Client: I have a nanobody designed against the L-amino acid N-acyltransferase YncA from Streptacidiphilus. How does it sit on the target?

Target: MRQLTIREAVETDAAPLVRVRIDAWRTAYAGMIPPAYLDELDATAAPSRLAEYLRELPRGRHYLVAERDDRVVGFAIAGYERPSVESVRGERTGIGEVHALYVHPDAWFTGTGAALLDAATRRLAESGFHTLTLWVLERNEQARRFYERQGWQPDGATDELRFGGTVLTELRYARPVRQVTPLPRARSAAV

Starting design: QVQLVESGGGLVQAGGSLRLSCAASGFTFSPPLMGWYRQAPGKQRELVAAITRGGLADYADFVKGRFTISRGNAKNTVYLQMNSLSVEDTAVYYCATKLYRDDPRPAFDYWGQGTQVTVSS

In silico complex, binder last:
């Protein structure tokens, strides 16, 4: 692979991002998340809605795309820890969160996930957070091992996700910011 | 600016009912997920109920059929009808919403300031 680029998403990424997330979700969560919930999410995942979201991205949220051979193959989303009363009031808690990390199945095991996670955590470190968190399904052992190899550890917090008659457990993982190297400047950025 | 405003809390006797309402604003489309959390003093927050834009609802086990979540998509409102209340239901109730589907879990992005529900014996 000659180049893997991690960059901020733009409005025109909407169509390729919809394809990436739909394929990634259906593959990663097969047998875990009920089809009815996935169908509901798919029905509202039209490129026009994602384009609108990217145009009006909430303050403090970072939407990163992974591009390989000029094709979007993954994305990560990071920002304030969710949910936080302080975020409603505009105050920062010092805790950042990786909200989402997905790679298209065709690009699994190519280092794309690690590159996205590195970029997301560096973006959060540059934003002044002192602790980074994320949530992962307890049953998703592959994702848990991946995060542990990247320096993340479970911190003891759990939550239940409920999908009608299905209950799944999530584990919170955490990582201290002091071990994160600042993100390199973008290749095309002028300073 | 996304804003969530709860109303309908108050003091009620055990066995009574309350209807919570929440108005959400600051965005141009119906949120894919809306819901209610609660937090009693000294306890962690816990999910009470959630509802998708399409009306697919989910409830915590402690609800036991006593509460009903509903939403009005045209006004981005969510309601919680609470019946057969007991002292264990005393808590601050928070309206919450997920503004965008960046993953399939029902993790909420925005929360209101909360409304107090107090159930007396």
């Amino acid at each position: 692979m000659r180049q893997l680029t991690i960059r901020e998403a733009v409005e025109t990424d909407a169509a390729p991002l919809v394809r990436v997330r739909i394929d990634a979700w259906r593959t990663a969560y097969a047998g875990m998340i009920p089809p009815a919930y996935l169908d509901e999410l798919d029905a509202t995942a039209a490129p026009s809605r994602l384009a609108e979201y990217l145009r009006e991205l909430p303050r403090g949220r970072h939407y990163l795309v992974a591009e390989r051979d000029d094709r979007v193959v993954g994305f990560a989303i990071a920002g304030y820890e969710r949910p936080s009363v302080e975020s409603v009031r505009g105050e920062r808690t010092g805790i950042g969160e990786v909200h989402a990390l997905y790679v298209h199945p065709d690009a699994w095991f190519t280092g794309t996930g690690a590159a996205l996670l590195d970029a997301a955590t560096r973006r959060l470190a540059e934003s002044g957070f002192h602790t980074l968190t994320l949530w992962v399904l307890e049953r998703n052992e592959q994702a848990r091992r991946f995060y542990e190899r990247q320096g993340w550890q479970p911190d003891g917090a759990t939550d239940e996700l409920r999908f009608g008659g299905t209950v799944l457990t999530e584990l919170r993982y955490a990582r201290p910011v002091r071990q994160v190297t600042p993100l390199p400047r973008a290749r095309s950025a002028a300073v | 600016q996304v804003q969530l405003v709860e109303s309908g809390g108050g003091l009620v006797q055990a066995g009574g009912s309350l209807r919570l309402s929440c108005a959400a604003s600051g965005f141009t489309f119906s949120p894919p997920l809306m819901g209610w959390y609660r937090q009693a003093p000294g306890k962690q927050r816990e999910l009470v109920a959630a509802i998708t834009r399409g009306g697919l609802a989910d409830y915590a086990d402690f609800v036991k059929g006593r509460f009903t979540i509903s939403r009005g998509n045209a006004k981005n409102t969510v309601y919680l009808q609470m019946n057969s209340l007991s002292v264990e239901d005393t808590a601050v109730y928070y309206c919450a919403t997920k503004l965008y589907r960046d993953d399939p879990r029902p993790a909420f992005d925005y929360w209101g300031q909360g409304t107090q529900v107090t159930v007396s014996s």

Consultant: Its CDR3 supplies much of the interface. Numbering each chain sequentially, without an antibody scheme, binder Pro104 nestles among target Trp25, Tyr29 and Ile33. Binder Arg105 forms a salt bridge with target Glu170, Asp103 with target Arg82, and Asp109 with target Arg61 and Arg82. CDR2 lies against target Tyr37, Glu40 and Arg162. All structures and binding changes here are computational predictions, unconfirmed by measurement.

Client: What does Asp103→Val + Phe108→Gln do?

Consultant: Predicted affinity decreases relative to the parent sequence, meaning the best design so far. The variant gives up Asp103's salt bridge to target Arg82, whereas Phe108 only grazed the target. No reliable pose emerges, so neither mutation can be singled out.

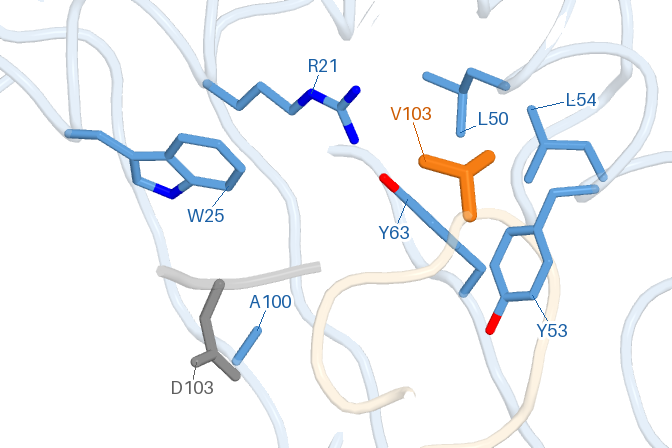
Asp103→Val overlaid on the parent pose, with the old side chain gray, the new one orange, and target residues including Arg21, Trp25 and Tyr53 blue. In every panel, a dashed line is a polar contact in that particular model; the discussion ignores those that don't recur across predictions.

Client: And Arg53→Gln + Asp109→Ser?

Consultant: That pair is computed to be unfavorable. Glutamine removes a positive charge near target Arg49, but serine cannot replace Asp109's salt bridges to target Arg61 and Arg82. That loss may dominate, though the variant's placement is uncertain.

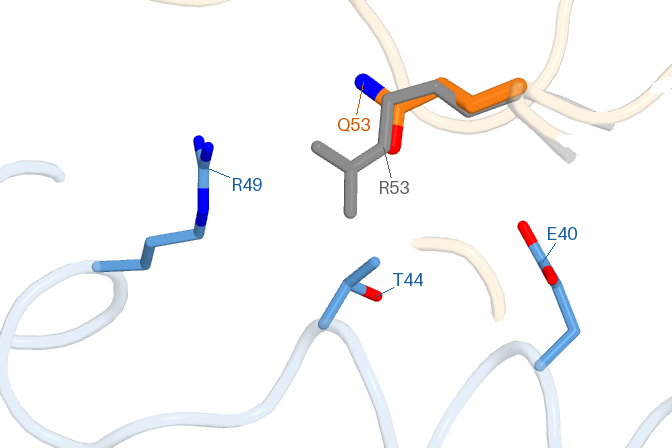
Arg53→Gln overlaid on the parent pose, near target Glu40, Thr44 and Arg49.

Client: How about Asp58→Lys + Phe108→Gln?

Consultant: It is expected to reduce affinity. In CDR2, Asp58 lay against target Arg162 and hydrogen-bonded to the backbone of target Phe163 and Gly164. Lysine might be repelled by that arginine, but there is no dependable pose, and Gln108 could also contribute.

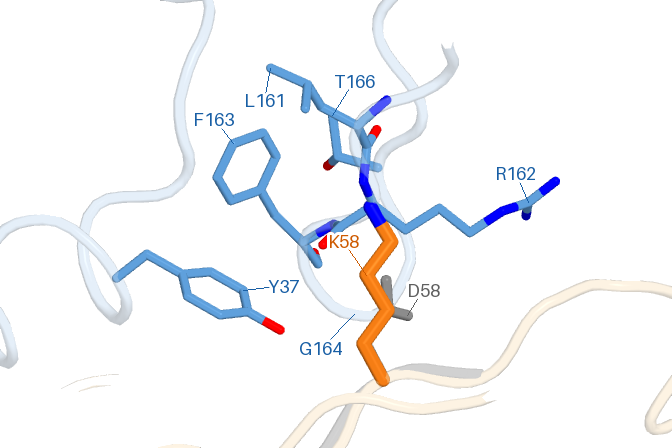
Asp58→Lys overlaid on the parent pose, beside target Arg162, Phe163 and Gly164.

Client: What happens with Asp58→Asn + Asp103→Ser?

Consultant: Predicted affinity increases greatly, and this becomes the parent sequence. Asn58 hydrogen-bonds to the backbone of target Arg162 and Gly164. Ser103 gives up the bridge to target Arg82 and sits loosely by target Trp25, His99 and Tyr102. Elsewhere, binder Phe29, Pro32 and Tyr37 gain packing, and binder Arg105 is no longer close to target Arg82's like charge. A small neutral residue may suit the aromatic surroundings of position 103, but the credit belongs to the pair.

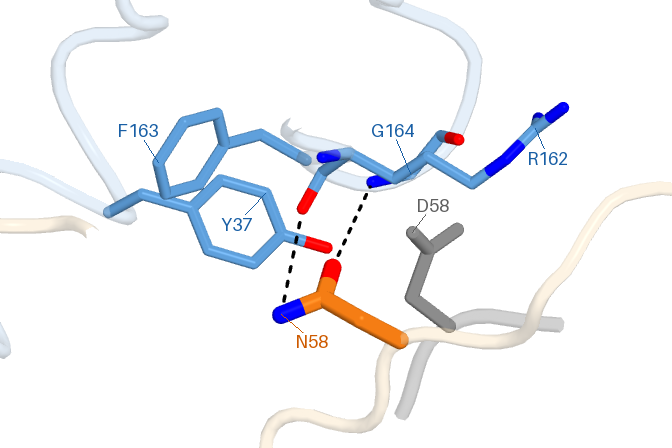
Asp58→Asn with target Tyr37, Arg162, Phe163 and Gly164.

Client: What about Phe108→Asp + Asp109→Trp?

Consultant: This is computed to be strongly unfavorable. Tryptophan removes the charge that paired with target Arg61 and Arg82. An aspartate one position earlier apparently cannot compensate, although the new contacts cannot be assigned.

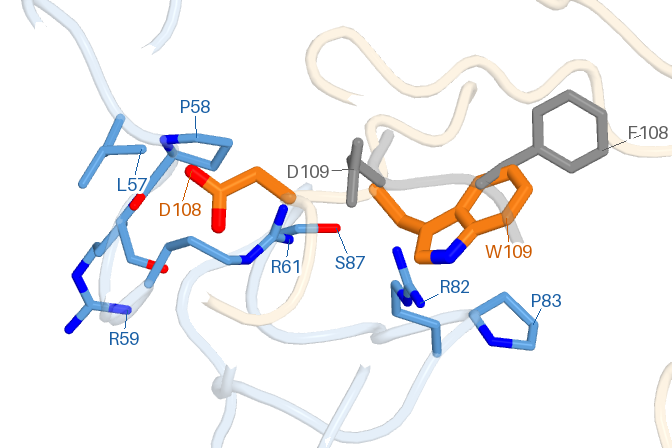
Phe108→Asp + Asp109→Trp overlaid on the parent pose, near target Arg61, Arg82 and Pro83.

Client: And Leu99→Trp + Asp109→Asn?

Consultant: Predicted affinity decreases sharply, and the variant has no settled pose. Asparagine keeps aspartate's shape without its charge, suggesting that the salt bridges matter. However, Leu99 only brushed target Tyr53, and a bulky tryptophan there could cause its own trouble.

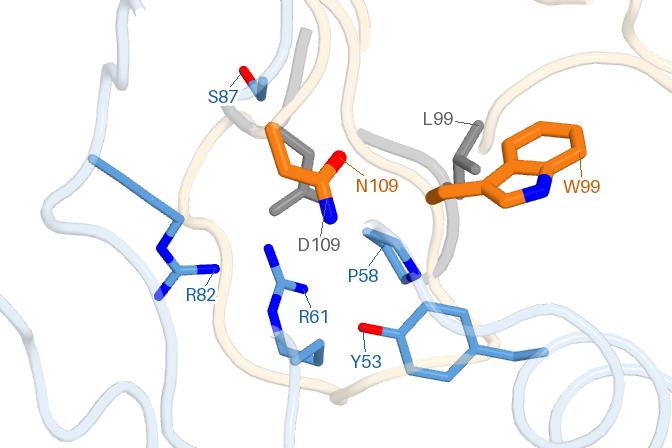
Leu99→Trp + Asp109→Asn overlaid on the parent pose, near target Tyr53, Arg61 and Arg82.

Client: How does Gly55→Pro + Tyr59→Glu fare?

Consultant: It is expected to reduce affinity. These CDR2 residues only skimmed target Glu40 and Arg162, and their replacements make no lasting contact. Binder Tyr37 and Tyr110 lose their packing against target Pro83 and Pro58. The cause may be indirect, perhaps proline restricting a turn that glycine allowed.

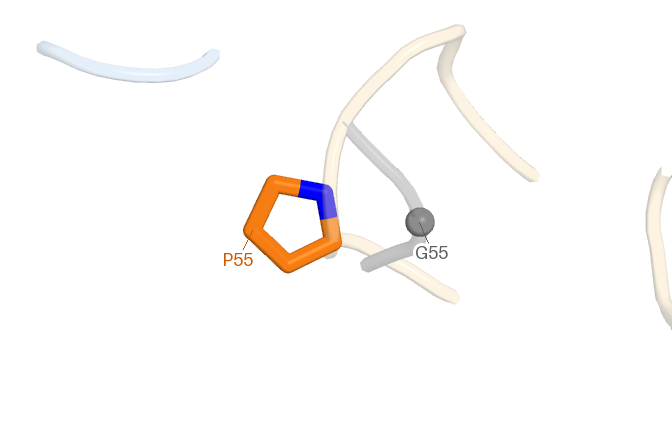
Gly55→Pro with the parent overlaid on the variant's pose and no target residue near enough to draw.

Client: What of Arg101→Trp + Arg105→Tyr?

Consultant: The combination is computed to be highly unfavorable. Arg101 touched target Arg21 and Leu41, while Arg105 lay against target Trp135 and bridged to target Asp159 and Glu170. Losing those bridges is a plausible cause, but the new arrangement is unresolved.

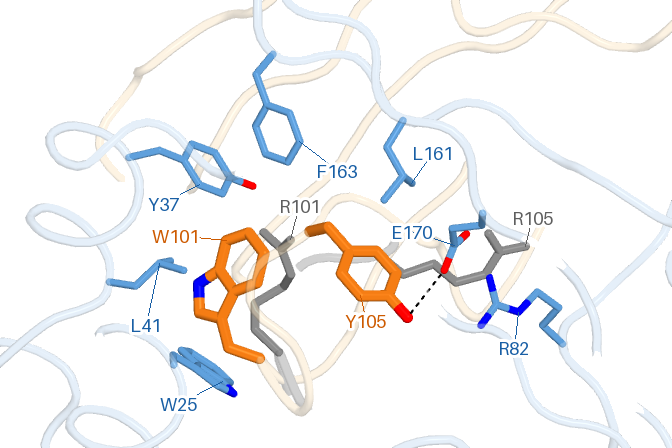
Arg101→Trp + Arg105→Tyr with target Trp25, Leu41, Leu161 and Glu170.

Client: And Asn58→Phe + Arg105→Glu?

Consultant: A large decrease in affinity is predicted. Phenylalanine cannot make Asn58's side-chain hydrogen bonds, and glutamate would bring negative charge toward target Asp159 and Glu170. Either could hurt, and there is no trustworthy pose to consult.

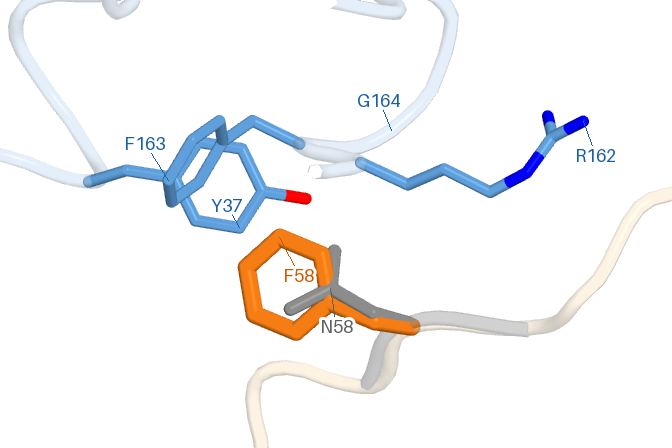
Asn58→Phe overlaid on the parent pose, beside target Arg162, Phe163 and Gly164.

Client: What does Asn58→Asp + Ser103→Glu give?

Consultant: It is expected to reduce affinity substantially. Asp58 still contacts target Arg162 and Gly164, and Glu103 forms a salt bridge with target Arg82. Yet the pose shifts, binder Asp102 loses its own bridge to that arginine, and binder Tyr37 leaves target Pro83. The neighboring acids may compete, so a new salt bridge need not be a net gain.

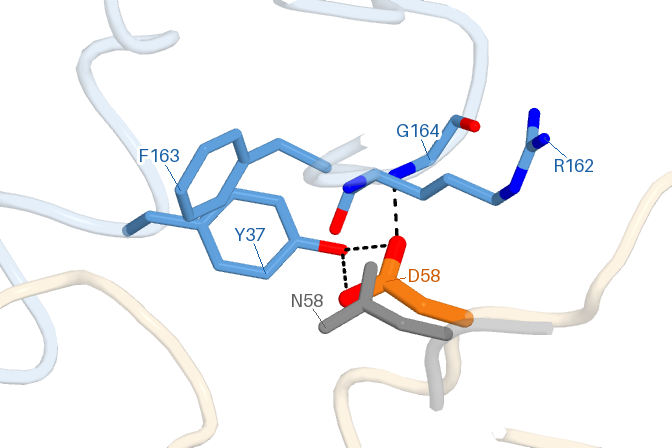
Asn58→Asp with target Tyr37, Arg162 and Gly164.

Client: What about Arg105→Asn alone?

Consultant: Predicted affinity decreases steeply. The variant cannot be placed reliably, but this single mutation isolates Arg105's importance. Short, neutral asparagine presumably can neither pair with target Asp159 and Glu170 nor reach across target Trp135.

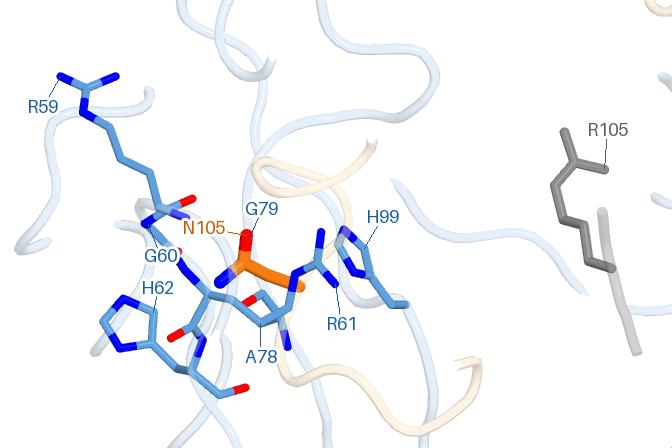
Arg105→Asn overlaid on the parent pose, with target Arg61, His62 and His99.

Client: And Ala57→Tyr + Arg105→Trp?

Consultant: That is computed to be very unfavorable, with no well-defined pose. Ala57 had only a glancing contact with target Tyr37, while tryptophan at 105 offers bulk without the charge that matched the target's acids. Size alone seems insufficient there, though Tyr57 may share the blame.

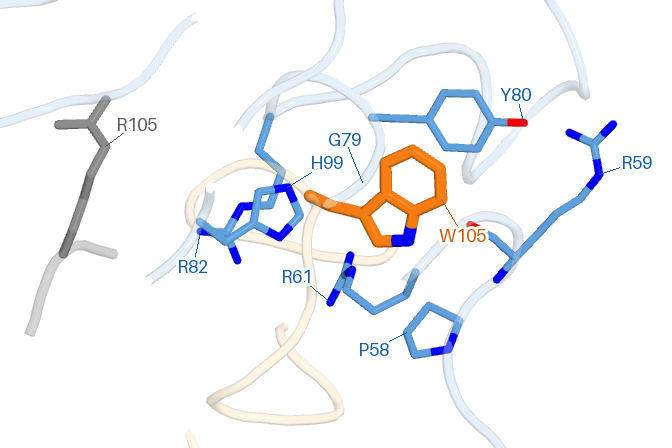
Arg105→Trp overlaid on the parent pose, with target Arg61, Tyr80 and Arg82.

Client: What does Arg101→Trp do by itself?

Consultant: It is expected to enhance affinity and joins the parent sequence. Trp101 rests on target Leu41 as arginine did, though the backbone hydrogen bond to target Arg21 is absent in this model. Binder Ser103 now packs against target Tyr102, and binder Pro104 gains a backbone hydrogen bond to target Tyr37. An uncharged ring plausibly suits a site beside a leucine and an arginine. This also points to Tyr105 as the problem when the two were combined.

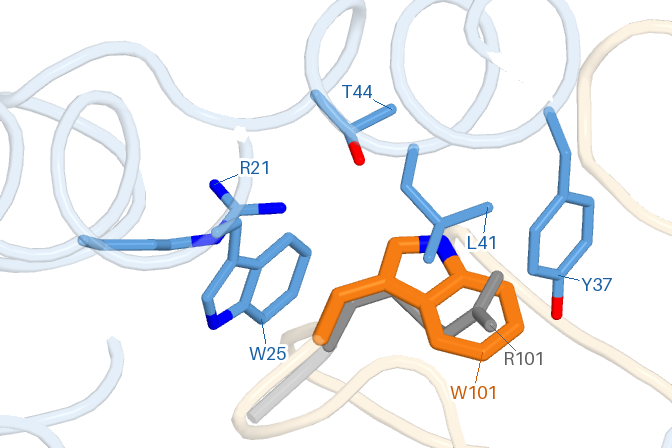
Arg101→Trp with target Arg21, Trp25, Tyr37 and Leu41.

Client: How about Thr52→Trp + Trp101→Tyr?

Consultant: Predicted affinity decreases markedly. Trp52 still touches target Glu40 but loses threonine's hydrogen bond to it. Tyr101 packs against target Trp25 and Leu41 and makes a backbone hydrogen bond to target Arg21, so its contacts don't explain the drop. Position 52 is the likelier culprit, although it is not isolated.

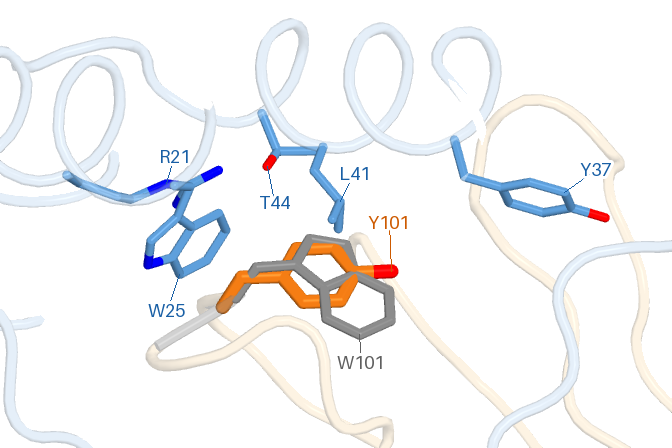
Trp101→Tyr with target Arg21, Trp25 and Leu41.

Client: And Phe29→Trp + Arg105→His?

Consultant: This variant is computed to be unfavorable. His105 hydrogen-bonds to target Glu170 but lacks arginine's salt bridges and its contact with target Trp135. In CDR1, Trp29 retains target Arg49 while letting go of target Ser48 and Glu52. Both sites lose contacts, so both may contribute.

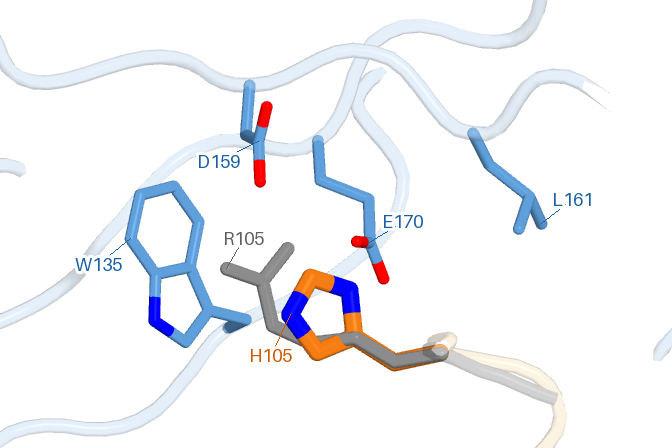
Arg105→His with target Trp135, Asp159 and Glu170.

Client: What happens with Pro104→Glu?

Consultant: It is expected to reduce affinity greatly. Proline fitted against target Trp25, Tyr29 and Ile33. Glutamate finds hydrogen bonds to target Tyr29 and Tyr102, but carries a charge into a largely hydrophobic pocket, close to target Glu170. Burial and repulsion probably outweigh those bonds, and the loop also loses proline's rigidity.

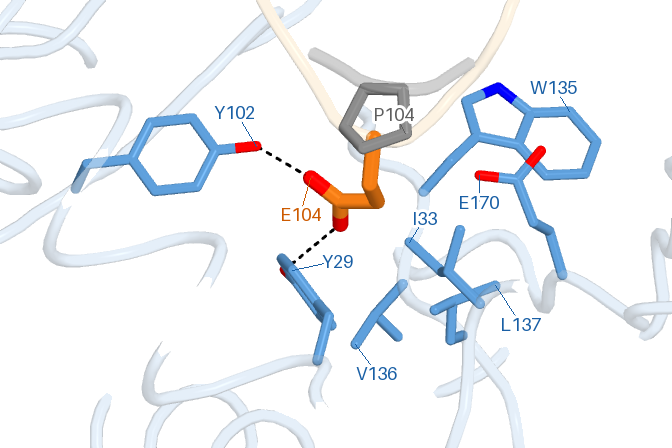
Pro104→Glu with target Tyr29, Ile33, Tyr102 and Glu170.

Client: What about Arg53→Ser + Pro106→Ile?

Consultant: The pair is computed to be favorable, and both enter the parent sequence. Ile106 packs against target Leu161, which proline scarcely reached. Ser53, like the arginine before it, only grazes target Glu40 and Thr44. Binder Tyr100 also gains a hydrogen bond to target Arg21. Better hydrophobic packing is a reasonable explanation, though the mutations' shares are unknown.

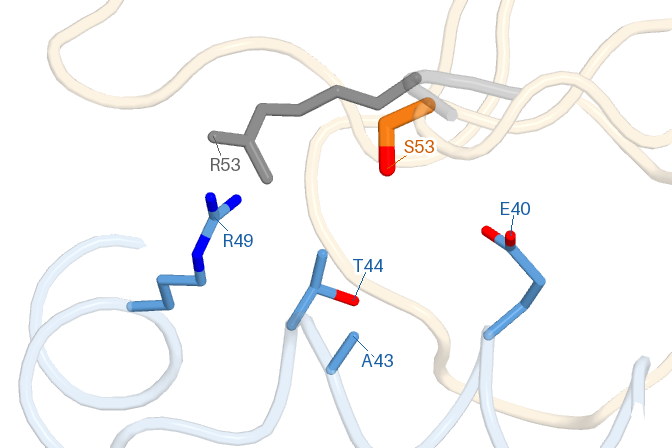
Arg53→Ser with target Glu40, Thr44 and Arg49.

Client: And Trp101→Leu + Arg105→Asn?

Consultant: Predicted affinity decreases by a wide margin. Leu101 preserves the contacts that tryptophan has in this parent, with target Arg21 and Leu41. Asn105 loses the salt bridges to target Asp159 and Glu170 and the packing against target Trp135. Given its earlier result alone, Asn105 probably drives the loss.

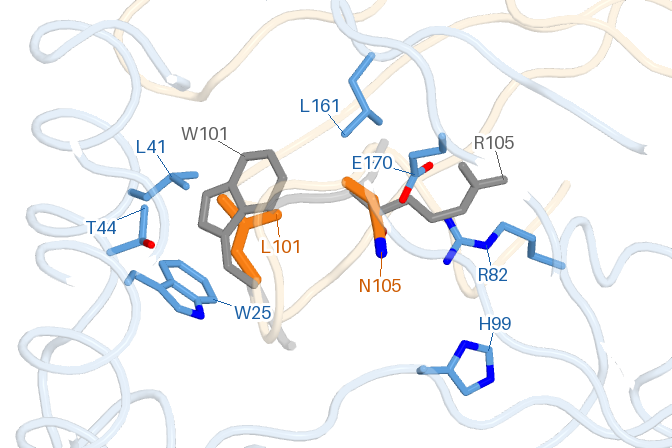
Trp101→Leu + Arg105→Asn with target Trp25, Leu41, Leu161 and Glu170.

Client: Which design comes out best overall?

Consultant: The one carrying Arg53→Ser + Asp58→Asn + Arg101→Trp + Asp103→Ser + Pro106→Ile. Its predicted affinity is far above the starting design's, and its interface is modelled with confidence.

Final design: QVQLVESGGGLVQAGGSLRLSCAASGFTFSPPLMGWYRQAPGKQRELVAAITSGGLANYADFVKGRFTISRGNAKNTVYLQMNSLSVEDTAVYYCATKLYWDSPRIAFDYWGQGTQVTVSS

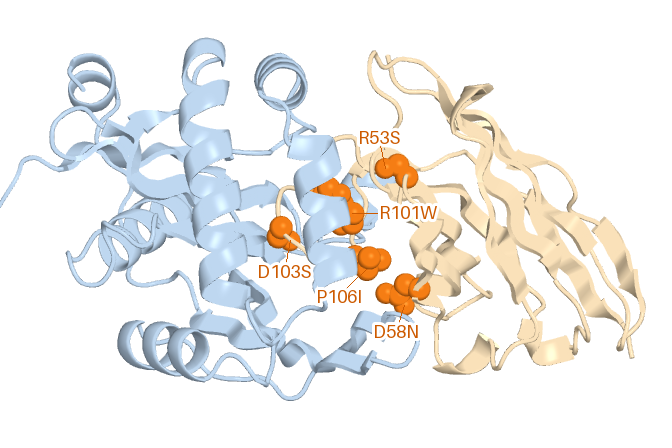
The whole final complex, with the target pale blue, the binder pale orange, and side chains that differ from the start as orange spheres.

Client: So what does this target want from a binder?

Consultant: The predictions favor a CDR3 that combines matched charges with hydrophobic packing. The best-supported positions are Arg105, whose long, positive side chain meets target Trp135, Asp159 and Glu170, and Pro104, compact and nonpolar among target Trp25, Tyr29 and Ile33. Tryptophan is preferred over arginine at binder position 101, beside target Leu41.

On evidence from paired mutations, they also favor an acid at binder position 109 for target Arg61 and Arg82, a small neutral serine at 103, and a hydrophobic isoleucine at 106 for target Leu161. In CDR2, they favor modest polar side chains, with Thr52 facing target Glu40 and Asn58 beside target Arg162.

They argue against replacing Arg105 or putting an acid at binder position 104 and, less directly, against neutralizing Asp109, placing glutamate at 103, or introducing bulky rings or proline into CDR2.